# Designing a nanobody against muconolactone Delta-isomerase

The target, muconolactone Delta-isomerase from Actinomycetes: MTSHFIVQIELAAPDDLSAETLVSLRAQETVRARELAEAGALIRLWRIPTRWANIGLWAADDEAALRSTLDSLPLRSLMTITISPVVRHPSDPDGDCNQRTDQR

The starting nanobody: EVQLVESGGGLVQPGGSLRLSCAASGGIFDDDQMGWFRQAPGKEREFVAAIYPRSGIAAYADSVKGRFTISADNSKNTAYLQMNSLKPEDTAVYYCAKVGEDPSADWGQGTLVTVSS

Predicted starting complex, target first:
């Protein structure tokens, strides 16, 4: 069974992390995020424009599996993560895509 | 809509050089990183080099450090990858991308680099 989660990620780099290391880690994160999107685990991702943060829609078997996936991200040690399980709302305007998921 | 177009690939002998270009349309050559990545047949896509175009701060994968140089021309919204001392192991399709961008964006078609005698 696949469950869905809203994940908010806030990032902060300590001042003593070299700029070169940060460039490298962000590039590796891009590769990993694309792999997860192609696998169906990362469905949507939005930048929060005022800070180094994002909100994403993720799929995983359960929250433990999601946390294991998030722990694999190259930038994980810089992240503060908030996870909210979600299900499709009857009023979701995108619910007419002929995808039947009985989650409740 | 932002599009990234890679060019400059080709066939080159070991020890040779190539210069790849990545032109960004849509004016998104601001504070975000631009990166080059590559994928050899049967292997996972890997990081090659990335740059903050505004500051010029760059990073490289260990396997290319000292041989490849990434640069940016902000007036042309273009990133370049100068590849010197090429080895057969560098044979791959090279992709350009905005680092930390929306993962739904396509990587484009890429540009093939073949290093062989």
């Amino acid at each position: 069974m696949t469950s869905h989660f809203i994940v908010q990620i806030e990032l902060a780099a300590p001042d003593d992390l070299s700029a070169e290391t940060l460039v490298s880690l962000r590039a590796q994160e891009t590769v990993r995020a694309r792999e997860l999107a192609e696998a169906g685990a990362l469905i949507r991702l939005w930048r929060i424009p005022t800070r180094w943060a994002n909100i994403g829609l993720w799929a995983a078997d359960d929250e433990a599996a999601l946390r294991s996936t998030l722990d694999s991200l190259p930038l994980r040690s810089l992240m503060t993560i908030t996870i909210s399980p979600v299900v499709r709302h009857p009023s979701d305007p995108d619910g007419d895509c002929n995808q039947r998921t009985d989650q409740r | 809509e932002v599009q990234l177009v890679e060019s400059g690939g080709g066939l080159v002998q070991p020890g040779g050089s190539l210069r790849l270009s990545c032109a960004a349309s849509g004016g998104i050559f601001d504070d975000d990183q631009m990166g080059w990545f590559r994928q050899a047949p049967g292997k996972e896509r890997e990081f090659v080099a990335a740059i903050y175009p505004r500051s010029g701060i760059a990073a490289y994968a260990d396997s290319v450090k000292g041989r490849f140089t990434i640069s940016a021309d902000n007036s042309k919204n273009t990133a370049y990858l100068q590849m010197n001392s090429l080895k057969p192991e560098d044979t791959a399709v090279y992709y350009c991308a905005k680092v930390g961008e929306d993962p739904s964006a396509d990587w484009g078609q890429g540009t093939l680099v073949t290093v062989s005698s």

The site centered on a target helix bearing V23, R26, A27, T30 and R34. Binder Q33 and Y52 engaged target V23 and R26, while framework residues F37, F47 and W107 lay along the helix. In the binder's CDR3 loop, P103 rested against target A33, L42 and L45.

All structures and binding effects described here were computed rather than measured. Numbering is sequential along each chain, not by antibody convention. Each candidate was made by mutating the incumbent, the best binder so far.

1. Our calculations indicated that A50→H + K98→Y strongly disfavored complex formation. Binder A50 had grazed target V23 and A27, and binder K98 had grazed target T30. The candidate had no reliable placement, so contacts could not explain the loss.

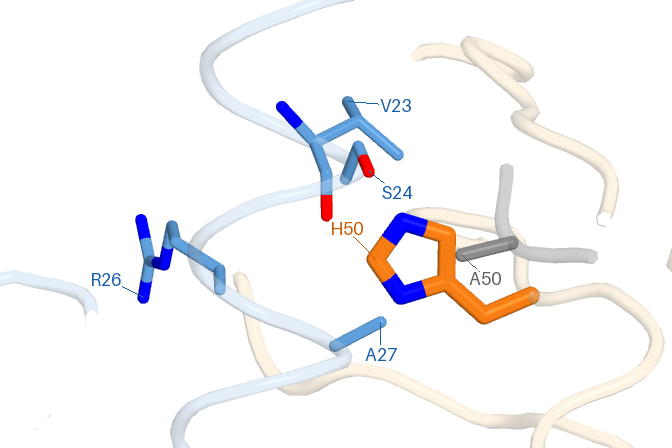
A50→H beside target V23, R26 and A27, with the old side chain gray, the new one orange and target residues blue. In every panel, a dashed line is a polar contact in that particular model; the text follows the consensus of the predictions, so the two can differ.

2. In the model, I57→Y + P103→M appeared to compromise binding severely. The original residues had lain against target A19 and the patch around target L45, respectively. With the new complex uncertain, neither mutation could be singled out.

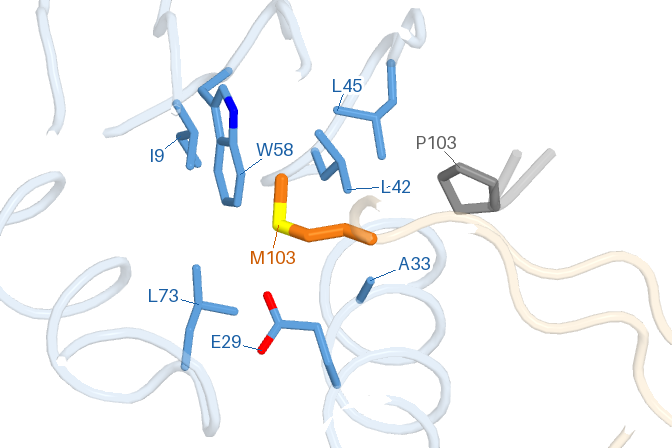
P103→M laid onto the earlier pose, near target A33, L42 and L45.

3. The predicted outcome of D102→L + S104→E was a gain in binding. Leucine settled against target L45, which aspartate had only brushed, plausibly because a hydrocarbon suited that nonpolar neighbor better than a charge. Neither residue at binder position 104 held a steady contact. Both mutations were carried forward.

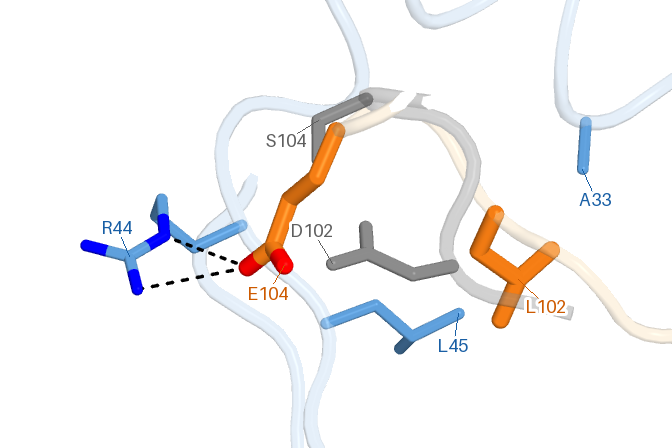
D102→L + S104→E with target A33, R44 and L45.

4. The A97→P + L102→Y change was predicted to hurt binding badly. It replaced the leucine against target L45 and put proline, which restricts the backbone, at the base of CDR3. No dependable structure emerged to show which mattered.

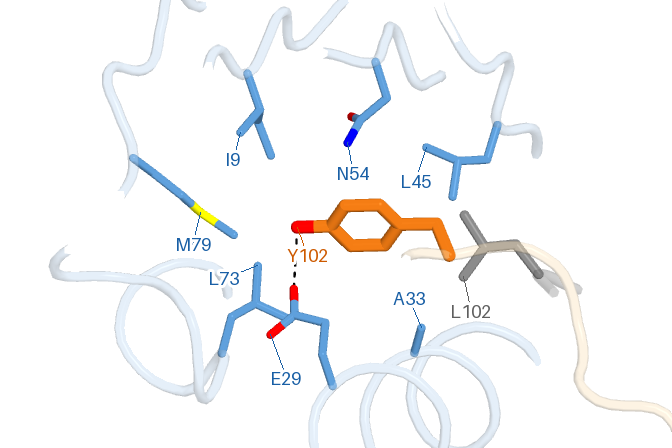
L102→Y with target I9, E29, L45 and N54.

5. In simulations, the Q33→L + P103→Y candidate was predicted to bind less favorably than the incumbent. Leucine could not make glutamine's hydrogen bonds to target R26 and the V23 backbone. Tyrosine reached target A33, L42 and L45, but the binder shifted and its D32 lost salt bridges to target R26 and R47.

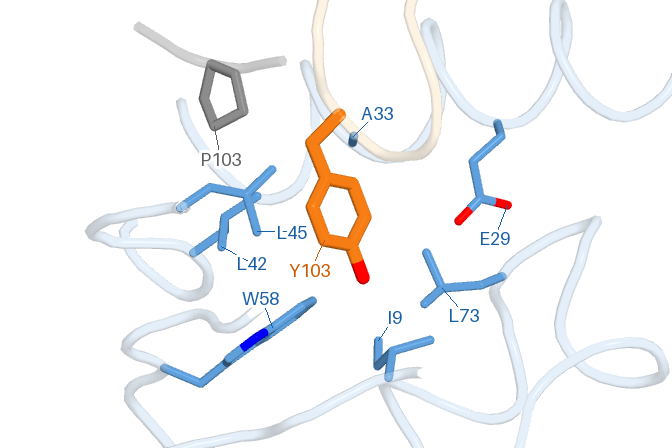
P103→Y near target A33, L42 and L45, with the old binder laid onto the new pose.

6. Our calculations indicated that E101→R + P103→F favored complex formation. Proline had touched target A37 and L42; phenylalanine entered a largely hydrophobic pocket of target I9, E29, A33, L45, N54, W58 and L73 as the binder shifted. Burying the ring probably outweighed losing binder D32's salt bridges and placing the new arginine beside positively charged target R47. Both mutations were retained.

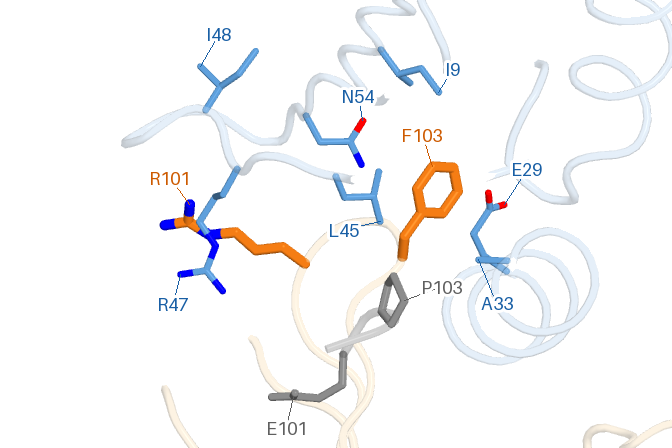
E101→R + P103→F near target I9, L45 and R47, with the old binder laid onto the new pose.

7. In the model, D31→Q + A59→L appeared to weaken binding greatly. The backbone of binder D31 had hydrogen-bonded to target R26, and binder A59 had sat against target V23 and S24. Leucine may have crowded the helix, although the complex was too uncertain to tell.

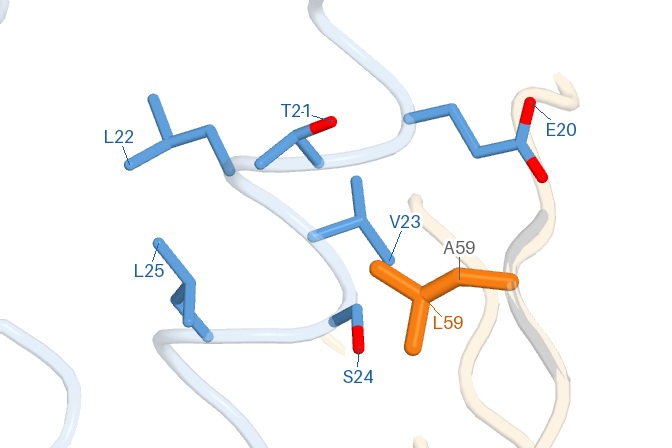
A59→L laid onto the earlier pose, near target E20, V23 and S24.

8. The computed outcome of Q33→H + F103→G was a large loss of binding. The candidate gave up both the glutamine bonded to target V23 and R26 and the ring filling the pocket. It found no convincing position on the target.

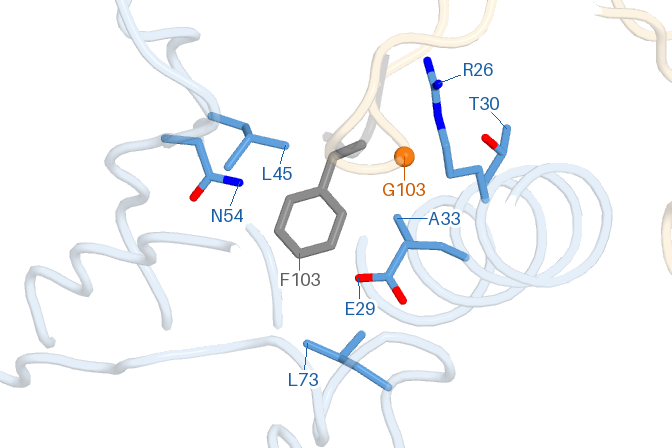
F103→G with target E29, A33, L45 and L73.

9. The D31→L + D32→L change was predicted to be neutral for binding. Neither leucine held a lasting contact, and position 31 lost its backbone hydrogen bond to target R26, suggesting that these aspartates contributed little by this stage. The incumbent stayed.

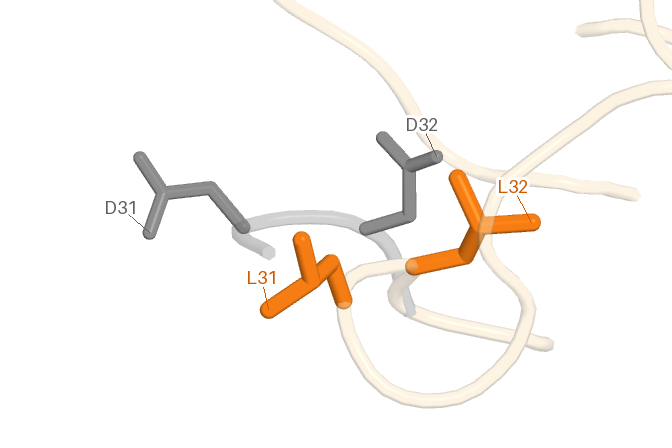
D31→L + D32→L, with the old binder laid onto the new pose and no target residue close enough to draw.

10. In simulations, R101→G + L102→P was predicted to bind far less favorably than the incumbent. Binder L102 had by then nestled among target I9, L11, E29 and N54, its backbone hydrogen-bonding to N54. Proline, which lacks an amide hydrogen, lost that bond and met only target L11 and W52. Glycine gave up arginine's contact with target R47.

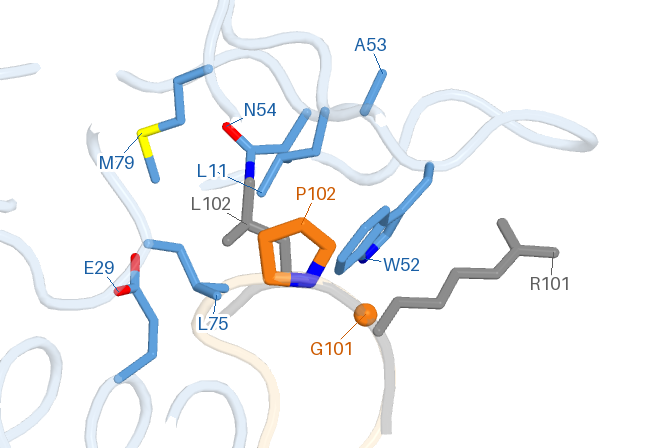
R101→G + L102→P with target L11, W52 and N54.

11. Our calculations indicated that A50→Y + L102→F strongly disfavored complex formation. Rings replaced an alanine near target V23 and A27 and the leucine beside target I9 and L11. Crowding was plausible, but no trustworthy structure confirmed it.

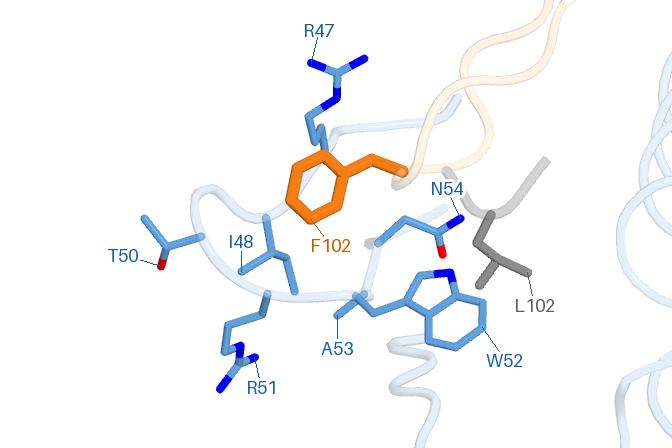
L102→F laid onto the earlier pose, near target R47, W52 and N54.

12. In the model, Q33→E + F103→G appeared to compromise binding severely. Glutamate traded glutamine's hydrogen bonds for a salt bridge to target R26. Glycine made a backbone hydrogen bond to target T30 but vacated the pocket, and binder L102 lost target I9 and E29. The new polar contacts apparently could not compensate.

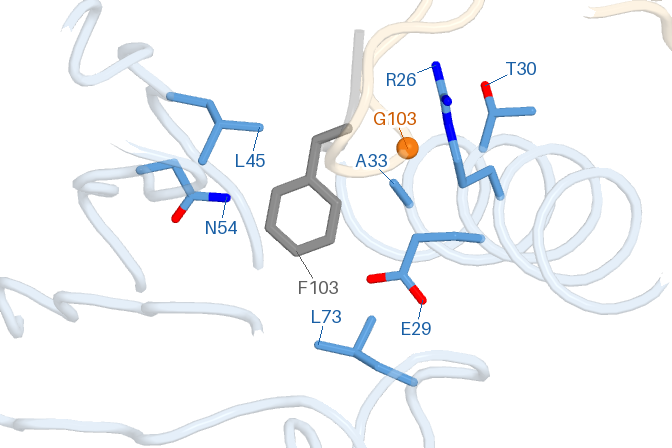
F103→G with target T30, A33, L45 and L73.

13. The predicted outcome of Q33→L + A105→N was a loss of binding. Asparagine touched target T30 as alanine had. Leucine remained against target V23 and R26 without glutamine's hydrogen bonds, making it the likelier cause and echoing candidate 5.

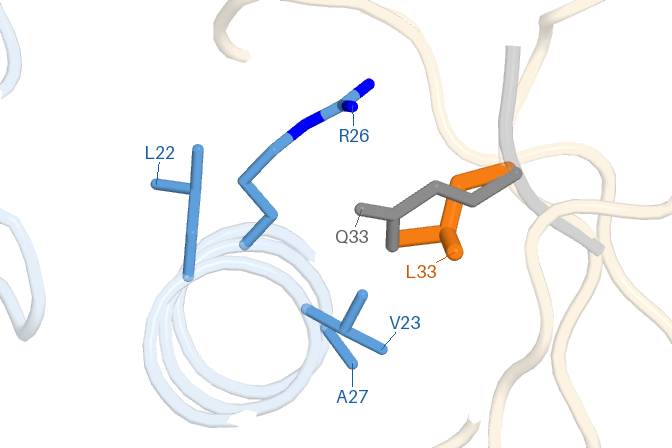
Q33→L with target V23, R26 and A27.

14. The A59→Y + E104→G change was computed to hurt binding greatly. It added bulk beside target V23 and S24 and removed a glutamate that, in the incumbent, formed a salt bridge with target R47. Either could have mattered; the candidate's placement was unresolved.

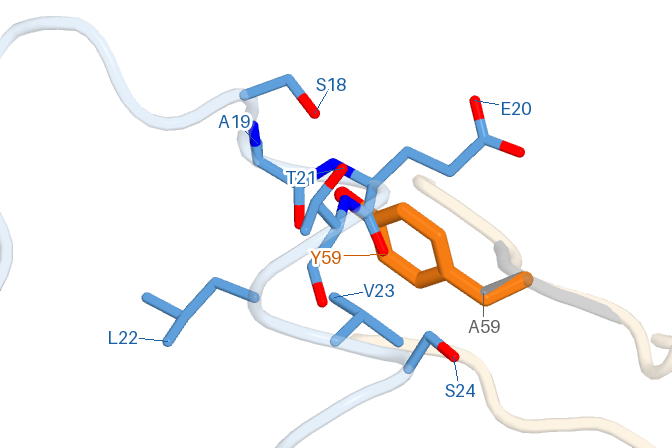
A59→Y laid onto the earlier pose, near target E20, V23 and S24.

15. In simulations, Q33→E + R101→E was predicted to bind far less favorably than the incumbent. Binder E33 again paired with target R26 but lost the bond to the target V23 backbone, presumably because a carboxylate has no hydrogen to donate. Binder E101 only skimmed target R47 despite their opposite charges.

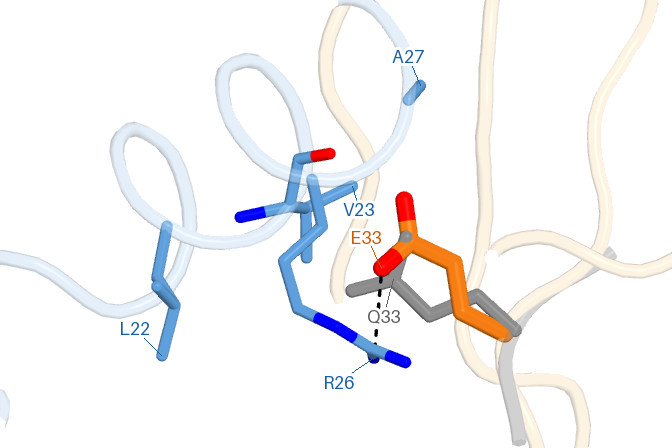
Q33→E with target V23, R26 and A27.

16. Our calculations indicated that A58→W + A59→S disfavored complex formation. Tryptophan, like the alanine before it, scarcely reached the target. Serine kept the contacts with target V23 and S24 and added E20. Binder Q33, however, lost its hydrogen bond to target R26, suggesting an indirect cost.

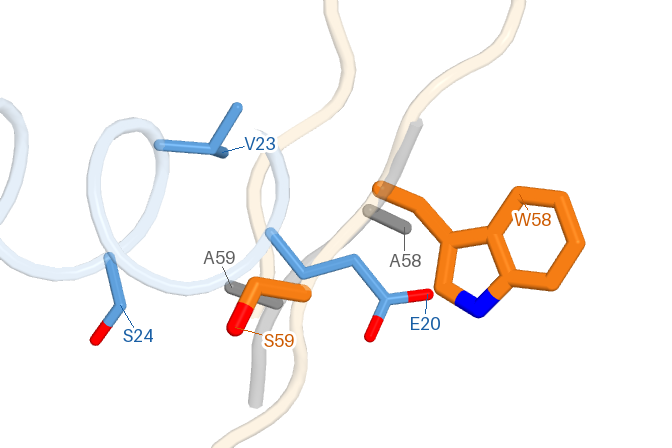
A58→W + A59→S with target E20, V23 and S24.

17. In the model, Y52→L + V99→I appeared to boost binding. Leucine fitted against target V23, which the incumbent's tyrosine had only grazed. Isoleucine preserved valine's contacts with target R26 and T30 and added A27, while binder R101 gained a hydrogen bond to the target R51 backbone. Closer nonpolar packing along the helix probably helped. Both mutations were carried forward.

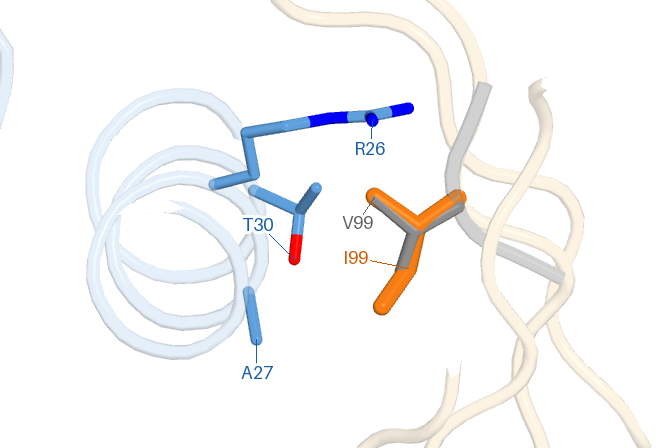
V99→I with target R26, A27 and T30.

18. The computed outcome of A50→F + L102→Y was a large loss of binding. Phenylalanine reached target A27, but tyrosine lay against target R47 and R51, abandoning leucine's place among target I9, L11, E29, N54 and M79. That recess may have suited a larger, hydroxyl-bearing side chain poorly.

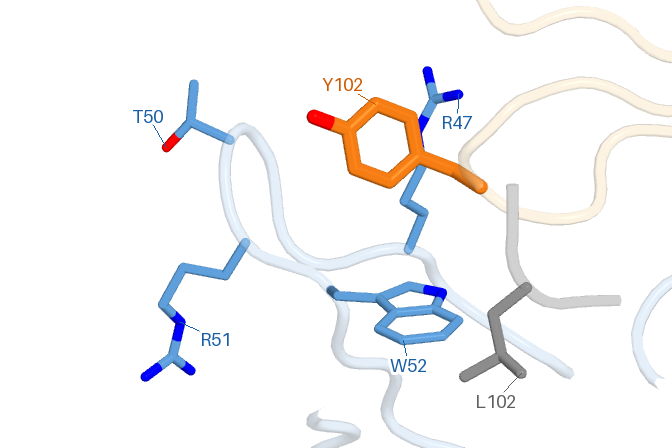
L102→Y near target R47, R51 and W52, with the old binder laid onto the new pose.

19. The I51→R + L102→F change was predicted to hurt binding. Binder position 51 remained peripheral. Phenylalanine occupied leucine's recess and added target L75, but lost the backbone hydrogen bond to target N54. Binder F103 also lost target I9 and N54, suggesting that the adjacent rings competed for space.

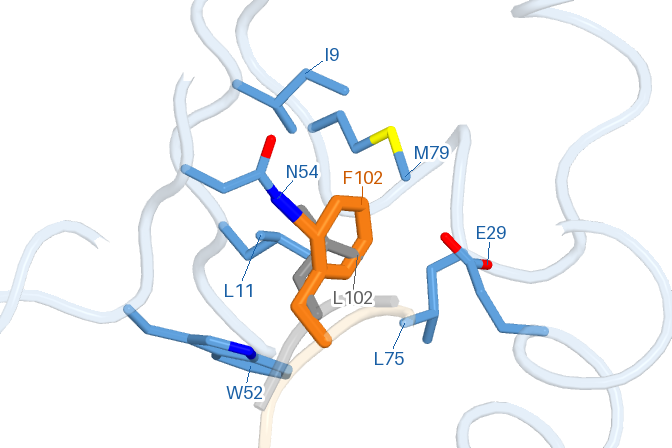
L102→F with target I9, L11, N54 and L75.

The best design was candidate 17, carrying Y52→L + V99→I + E101→R + D102→L + P103→F + S104→E. Its predicted binding was far better than that of the starting nanobody, and its interface was modelled with confidence.

The final sequence: EVQLVESGGGLVQPGGSLRLSCAASGGIFDDDQMGWFRQAPGKEREFVAAILPRSGIAAYADSVKGRFTISADNSKNTAYLQMNSLKPEDTAVYYCAKIGRLFEADWGQGTLVTVSS

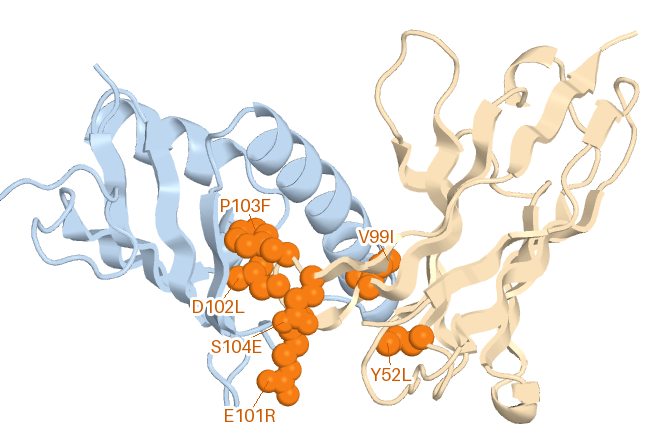
The final complex, with the target pale blue, the binder pale orange and side chains that differ from the start as orange spheres.

For this target, the predictions favored a hydrophobic CDR3 anchor: binder L102 beside target I9, L11 and M79, with its backbone bonded to N54, and binder F103 among target A33, L45, W58 and L73. Charged residues flanked it, binder R101 bonding to the target R51 backbone and binder E104 pairing with target R47. Along the helix, they favored aliphatic side chains at binder positions 52 and 99, and glutamine at 33 to hydrogen-bond with target V23 and R26.

Because mutations came in pairs, each preference was an inference. Within that limit, the predictions favored keeping binder positions 50 and 59 as small alanines, leaving Q33 and the ring of F103 intact, and avoiding proline or aromatic residues at 102.